# A helical minibinder on the MerR regulatory protein

The surface this binder covers on its target, the regulatory protein MerR from Cyanophyceae, is mostly helical, with a short strand at one edge. Leucine, isoleucine, methionine and aromatic side chains lie there among lysines and arginines. The binder is a 94-residue miniprotein with five helices.

The target sequence, which may be a single domain of the protein: MFKIGDFFKLSRVSIKALHLYDRMGLLKPIQVDQFTSYRYYCASQLPRLNRILALKDLGFSLLKFNS

The starting binder: NSEDDTEEEYERVLREYPHEYRVAERYLEPLASTAKGFRDGNVSIASLARMVRSVYNAIAEAASEEIAVDFIAAVLVAELGDDAISIMRQFQAQ

Predicted complex (target, then binder):
């Protein structure tokens, strides 16, 4: 399990983006510690996040030219 | 403590929620619902492509192209999973 800071370093996704995904229910921490409020993620979430990043790169090319 | 700094940054962002993401949030339910309809067989790929392009244009106009792409990618992966990339490539045929 990873704290949000470690997860950020592994995924290269900004803290702002992780907040957006959590708030919209798109990628949520697996646990929030009730005393520290620290957010924890797990390695099994990295493939989904990597698909988001890959789709962002592809979508930037495809959607921009089609708008 | 670097962990405390990261949690403070997260809480600051929660309080200050950027205007650009508020623009995108308005399209969460329509886009997610259309993508789910496509996955369930109730929405055609042409209809999904039109929704994606409409949401892209709306967010790009009101905020930015980068935010539009970031938002759409996250929603499509959430609803379509492993198939999201191949499905998006099919949009060119629409």
């Amino acid at each position: 399990m990873f704290k949000i800071g470690d997860f950020f370093k592994l995924s290269r996704v900004s803290i702002k983006a992780l907040h957006l995904y959590d708030r919209m229910g798109l990628l949520k921490p697996i646990q929030v510690d009730q005393f520290t409020s620290y957010r924890y993620y797990c390695a099994s979430q990295l493939p989904r996040l990597n698909r988001i990043l890959a789709l962002k790169d592809l979508g930037f090319s495809l959607l921009k030219f089609n708008s | 403590n670097s962990e405390d700094d990261t949690e403070e940054e997260y809480e600051r962002v929660l309080r200050e929620y950027p205007h650009e993401y508020r623009v995108a949030e308005r399209y969460l339910e329509p886009l997610a619902s259309t993508a789910k309809g496509f996955r369930d067989g109730n929405v055609s790929i042409a209809s999904l492509a039109r929704m994606v392009r409409s949401v892209y244009n709306a967010i790009a106009e009101a905020a930015s192209e980068e935010i539009a792409v970031d938002f759409i990618a996250a929603v499509l992966v959430a609803e379509l999973g492993d198939d999201a990339i191949s499905i998006m490539r099919q949009f060119q045929a629409q």

At the outset, binder helix 1 lies across target I4, I15 and H19 and reaches the strand at Y38 and R39. Helix 2 meets target L20 and M24, while helices 3 to 5 cover the target's stretch from R51 to K64.

Nothing here is measured in a lab: the structures and the effects are all computed. Each mutant carries one replacement in the binder and is compared with the incumbent, the best design up to that point.

## The end of helix 4 and the N-terminus

A78->L enlarges a helix 4 alanine that only grazes target L26 and R48. This mutant's affinity probably stays level with the incumbent's. The leucine does settle against R48, but the hydrogen bond from binder D70 to target Y21 disappears, so the changes may cancel. Alanine stays.

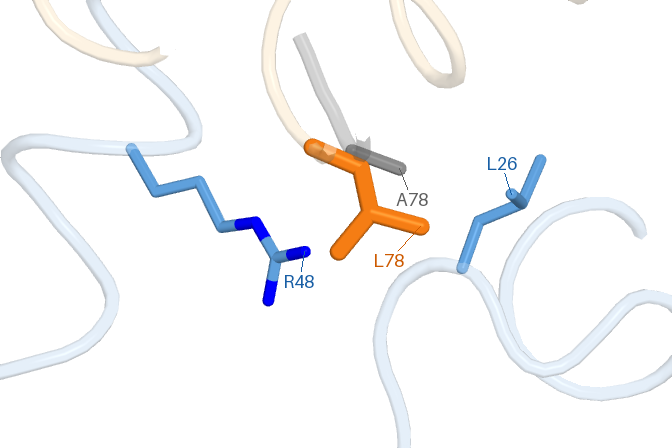
A78->L beside target L26 and R48, with the old side chain in gray, the new one in orange and target residues in blue. Each close-up shows one of several predicted models, with close polar atoms joined by dashes; a bond that most other predictions lack is treated as absent in the text.

N1->S alters the binder's first residue, which has no lasting contact with the target. Introducing it leaves the predicted affinity essentially unchanged. Serine finds no partner either, as one might expect at a loose chain end, and it is not kept.

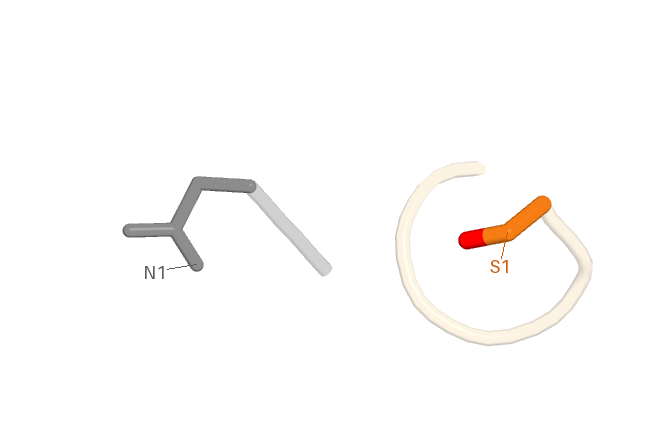
N1->S, with the old binder laid onto the new pose and no target residue near enough to draw.

E3->A removes a helix 1 glutamate that rests on target K3 and sits near the like charge of target D6. After this replacement, the binder is expected to show parity with the incumbent. Alanine hardly reaches K3, so any relief from repulsion may be offset by lost packing. E3 remains.

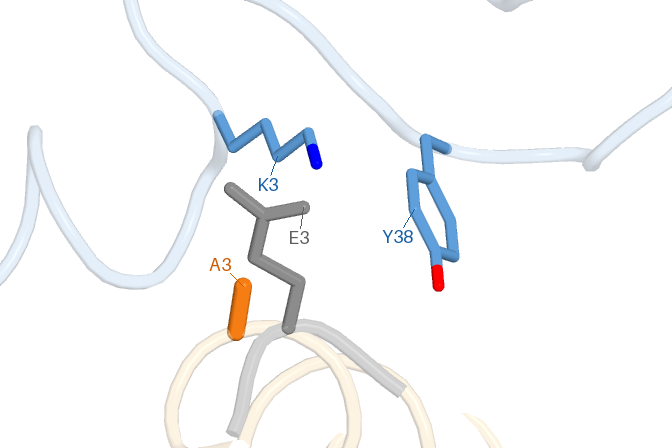
E3->A, shown with target K3 and Y38.

## The middle of helix 4

V69->Q puts a longer, polar side chain where valine lies against target K56, G59 and F60. In the prediction, the binder ends up binding better, and this mutant becomes the incumbent. Glutamine keeps the contacts with K56 and F60 and gives up G59, while binder Y56 now also meets F60. Its methylenes plausibly preserve the packing while its amide suits the neighbourhood of a lysine.

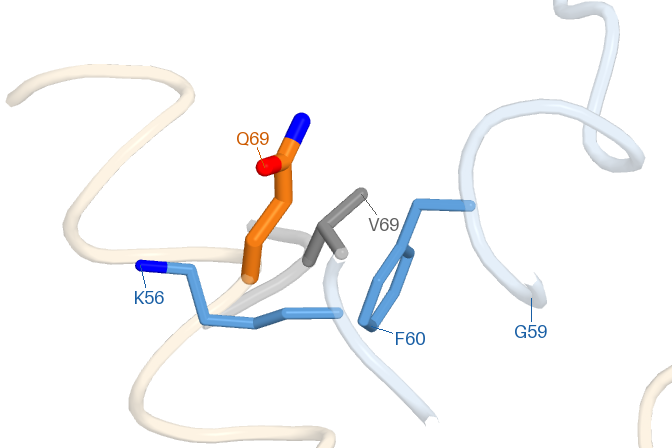
V69->Q, shown with target K56, G59 and F60.

A74->G deletes a methyl group nestled among target Y21, L26 and I52. If this replacement is made, binding is likely to be better, so G74 joins Q69 in the incumbent. Glycine only brushes those three residues, and it usually costs a helix some stability. It might let helix 4 seat more comfortably, but the contacts do not explain the gain.

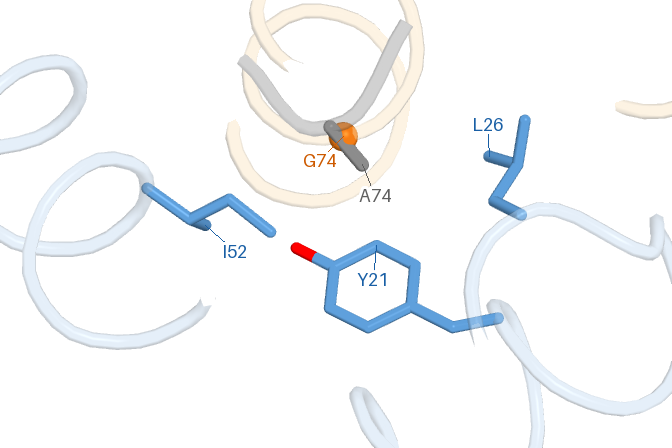
A74->G, shown with target Y21, L26 and I52.

## The rim at helices 1 and 5

D4->F exchanges a helix 1 aspartate, hydrogen-bonded to target Y38, for an aromatic ring. The mutant's affinity probably matches the incumbent's. Phenylalanine cannot make that bond and scarcely meets Y38, while a salt bridge appears between binder E66 and target K16. The hydrogen bond seems dispensable, but the ring brings no advantage and D4 stays.

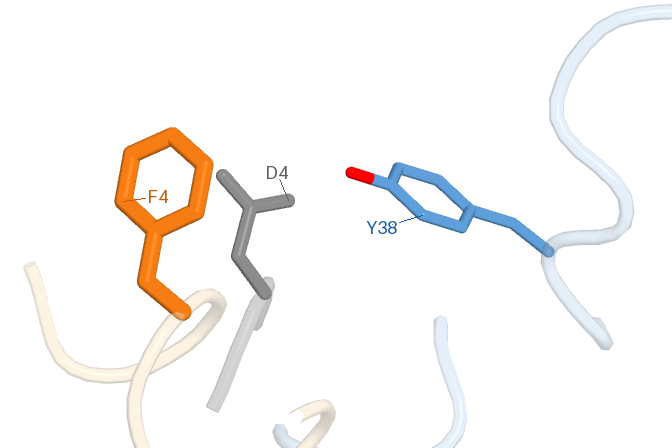
D4->F, shown with target Y38.

Q92->A shortens a helix 5 glutamine that leans on target L62 and hydrogen-bonds to its backbone. Introducing alanine leaves the computed affinity about where it was. Only a glancing contact with L62 survives, which suggests that this peripheral interaction is worth little. The incumbent keeps Q92.

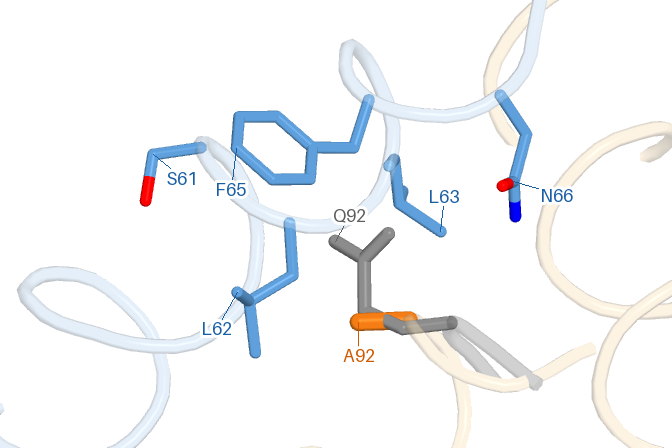
Q92->A, shown with target S61, L62, L63, F65 and N66.

## Along the target helix from I15 to M24

L28->W places the largest side chain on helix 2, where leucine touches target M24. After this replacement, the binder is predicted to lose affinity relative to the incumbent. Tryptophan reaches both M24 and L26 of the target, but binder T6 leaves target G5 and binder Y10 loses a hydrogen bond to target R39. The bulky ring may disturb how the rest of the binder sits, and it is dropped.

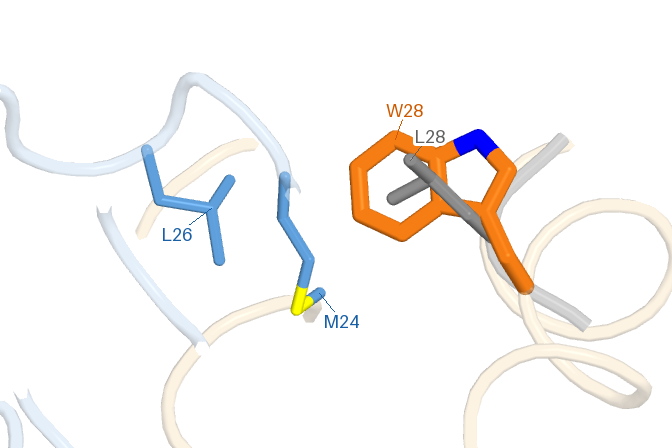
L28->W, shown with target M24 and L26.

L14->G strips the side chain from a helix 1 leucine that lies on target H19. As modelled, the binder ends up binding better, and G14 is carried forward. Glycine has little contact with H19, but binder E7 regains a hydrogen bond to the backbone of target R39, and binder E11 regains a salt bridge with its side chain. Binder Y10 loses its own bond to R39 and picks up target L18. Less bulk may let helix 1 settle toward the strand.

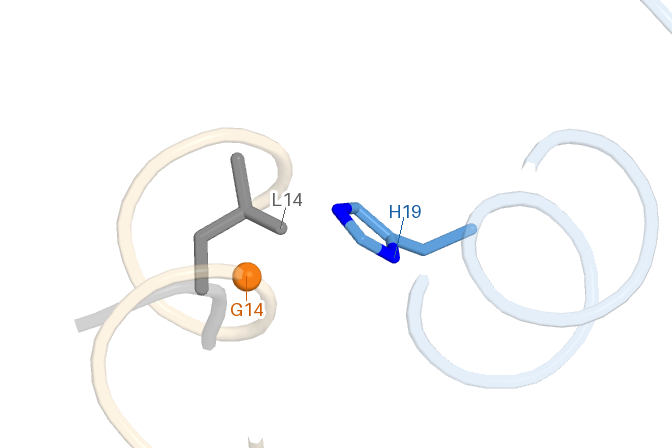
L14->G, shown with target H19.

I67->K brings a positive charge to a helix 4 position that contacts target K16. With this change, binding is likely to be comparable. The new lysine largely avoids K16, and the salt bridge from binder E20 to K16 goes. Fresh packing elsewhere, including binder V75 on target L26, may compensate. I67 is retained.

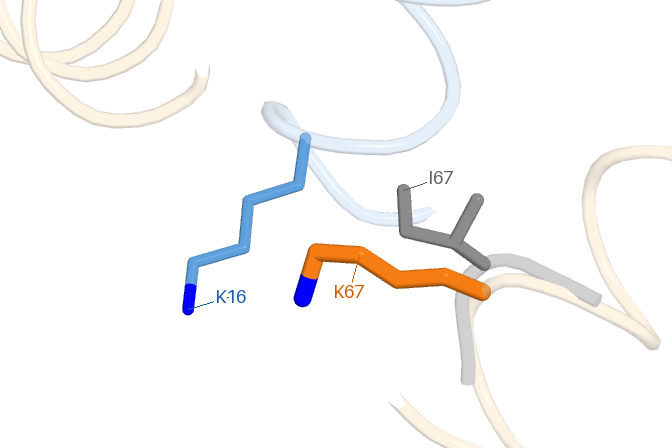
I67->K, shown with target K16.

Y10->Q replaces a helix 1 tyrosine that sits among target I4, I15, L18, H19 and R39 and hydrogen-bonds to target D22. This mutant's affinity probably sinks below the incumbent's. Glutamine holds no consistent contact, and binder E3, D4 and T6 each lose an interaction as well. The ring appears to anchor this part of helix 1, and tyrosine stays.

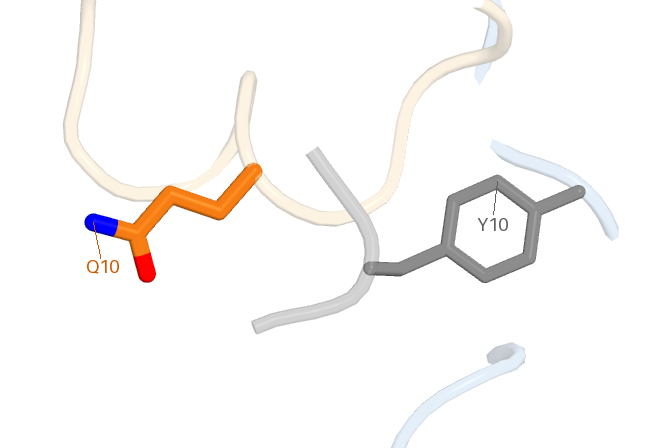
Y10->Q, with the old binder superposed on the new pose and no target residue close enough to show.

L28->M offers a flexible hydrophobic chain in place of the leucine on target M24. Introducing it makes no clear difference to the predicted affinity, so leucine remains. Methionine lies against target L26 instead, apparently trading one nonpolar contact for another. It can presumably bend into a space that suits the rigid tryptophan poorly.

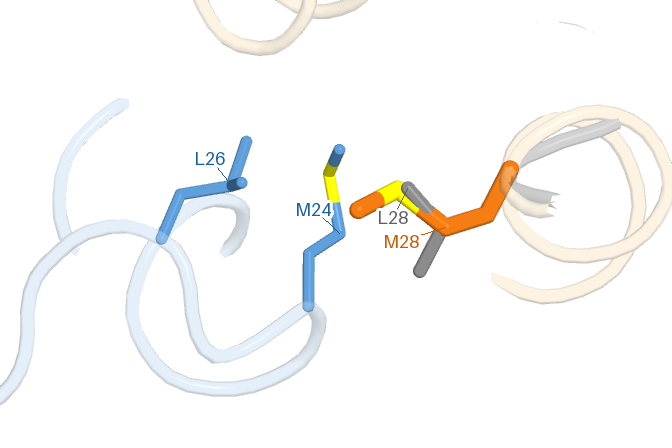
L28->M, shown with target M24 and L26.

Y17->E puts an acid in the loop between helices 1 and 2, where tyrosine rests against target K16. After this replacement, the binder is expected to show a loss in affinity. Glutamate forms a salt bridge with target R23, yet binder E3, D4 and T6 all give up contacts. An exposed ion pair seems a poor substitute for a ring that may help position helix 1, and Y17 is kept.

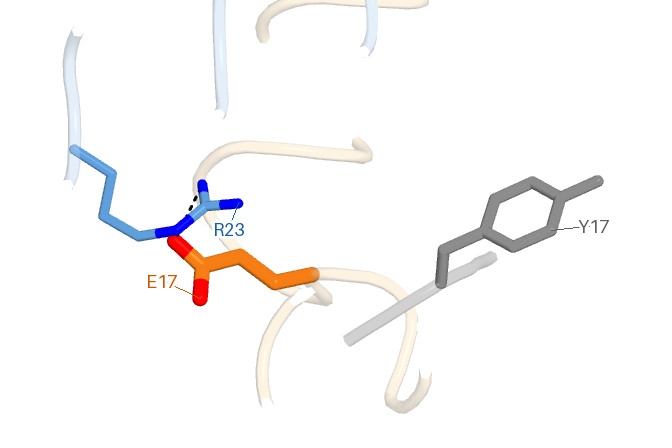
Y17->E near target R23, with the old binder laid onto the new pose.

## The patch around target L55 and L63

M88->I introduces a branched side chain on helix 5, where methionine touches target L55, F60 and L63. The binder ends up, by prediction, binding about as well as before. Isoleucine holds on to L55 and L63 and exchanges F60 for target G59, so either hydrophobic shape seems to serve. The incumbent is unchanged.

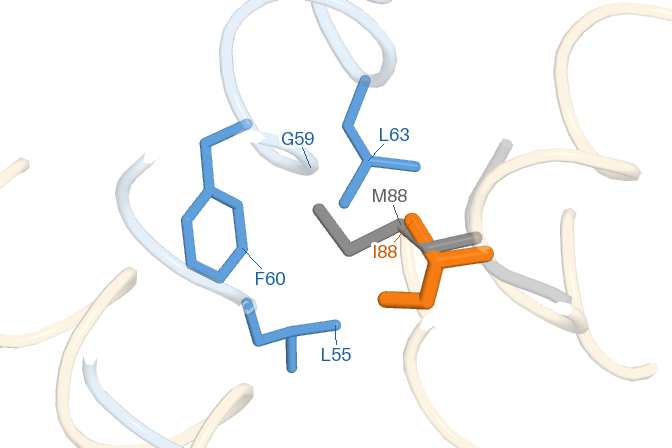
M88->I, shown with target L55, G59, F60 and L63.

R53->K conserves the charge of a helix 3 arginine that just skims target L63 and N66. If it is made, binding is likely to be similar. Lysine lies against target F65, but that contact at the edge apparently adds little, and arginine stays.

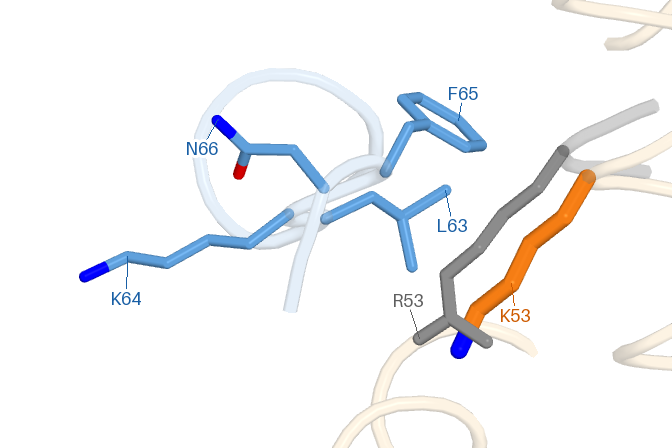
R53->K, shown with target L63, K64, F65 and N66.

## The binder's aromatic residues facing target K16 to M24

Y17->I substitutes a branched aliphatic chain for the loop tyrosine on target K16. The mutant's affinity probably falls below the incumbent's. Isoleucine makes only slight contact with target R23, the binder shifts on the target, and binder E3, D4 and T6 again lose contacts. Since neither an acid nor this hydrophobic residue stands in for it, tyrosine's shape likely matters, and it remains.

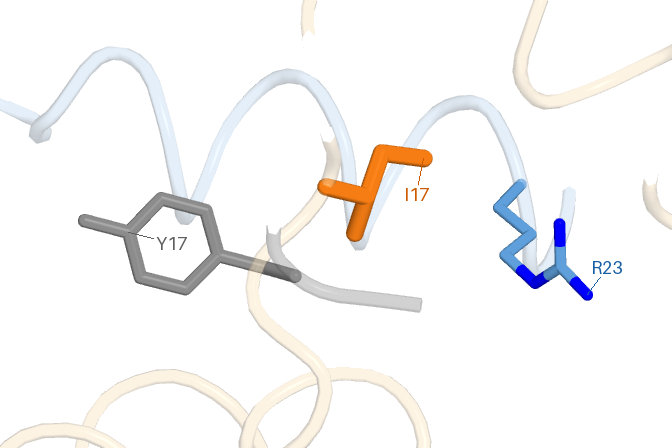
Y17->I near target R23, with the old binder superposed on the new pose.

F71->L trims a helix 4 phenylalanine that presses on target M24. Introducing leucine increases the predicted affinity, and this mutant takes over as the incumbent. The M24 contact persists, binder V13 and E66 engage target K16, and binder V75 meets target L26. The smaller side chain may do the same local job while letting its neighbours fit more closely.

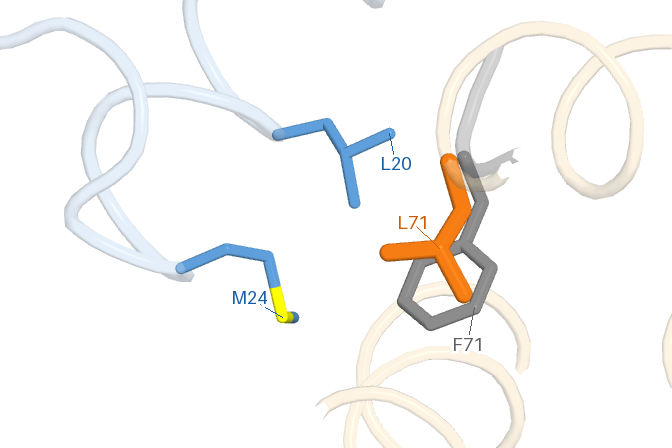
F71->L, shown with target L20 and M24.

Y10->S keeps a hydroxyl but removes the ring of the tyrosine that contacts target I4, I15, H19 and R39 and bonds to D22. After this replacement, the binder is predicted to show a large loss in affinity. Serine touches only I4, and binder E3 and E7 lose packing too. It is presumably too short to fill the site or reach D22, so Y10 stays.

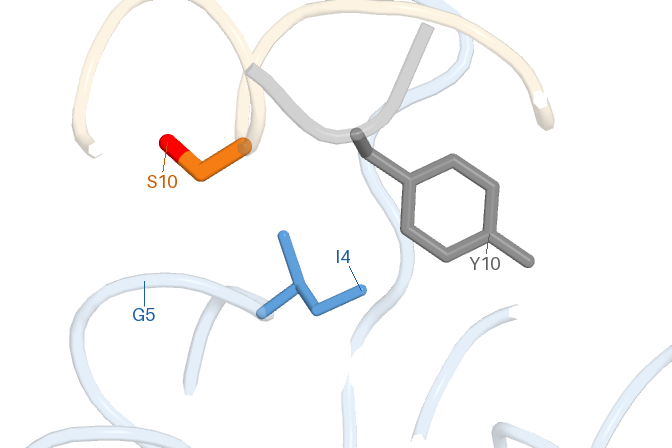
Y10->S near target I4 and G5, with the old binder laid onto the new pose.

## The whole interface

The best design of the series combines L14->G, V69->Q, F71->L and A74->G. It is predicted to bind far better than the start, and its interface is modelled with confidence.

Its sequence: NSEDDTEEEYERVGREYPHEYRVAERYLEPLASTAKGFRDGNVSIASLARMVRSVYNAIAEAASEEIAQDLIAGVLVAELGDDAISIMRQFQAQ

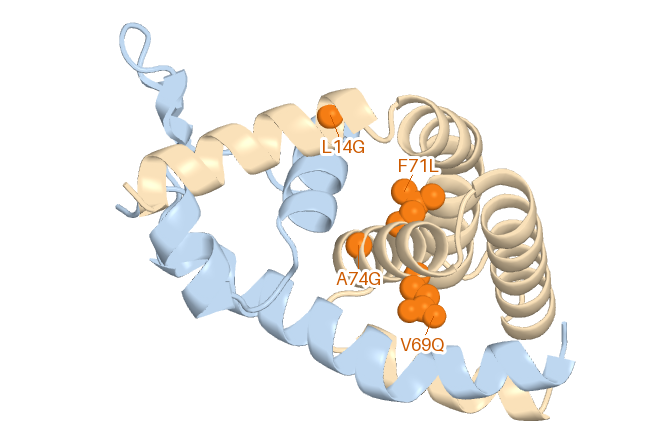
The whole final complex, with the target in pale blue, the binder in pale orange and side chains that differ from the start as orange spheres.

The predictions favor tyrosine at binder positions 10 and 17. Y10 combines broad packing with a hydrogen bond to target D22, and Y17 lies on target K16. Every replacement tried at either position also costs contacts near the start of helix 1. Around them, binder acids pair with target bases: E7 and E11 with R39, E20 and E66 with K16, and E25 with R23, although none of these acids is itself varied.

The target's patch of I52, L55, F60 and L63 is covered mainly by nonpolar binder residues, including I72, A73, L76, V77, I85 and M88, where isoleucine does about as well. At its border, the predictions prefer glutamine to valine at position 69. They also prefer less bulk opposite target H19 to M24, with glycine at binder positions 14 and 74, leucine at 71, and leucine or methionine at 28.

What they disfavor is tryptophan at 28 and the loss of either tyrosine ring, even in return for a new salt bridge. The replacements tried at binder positions 1, 3, 4, 53, 67, 78 and 92 make little predicted difference, so a single added contact is a poor guide unless the helices also stay well seated.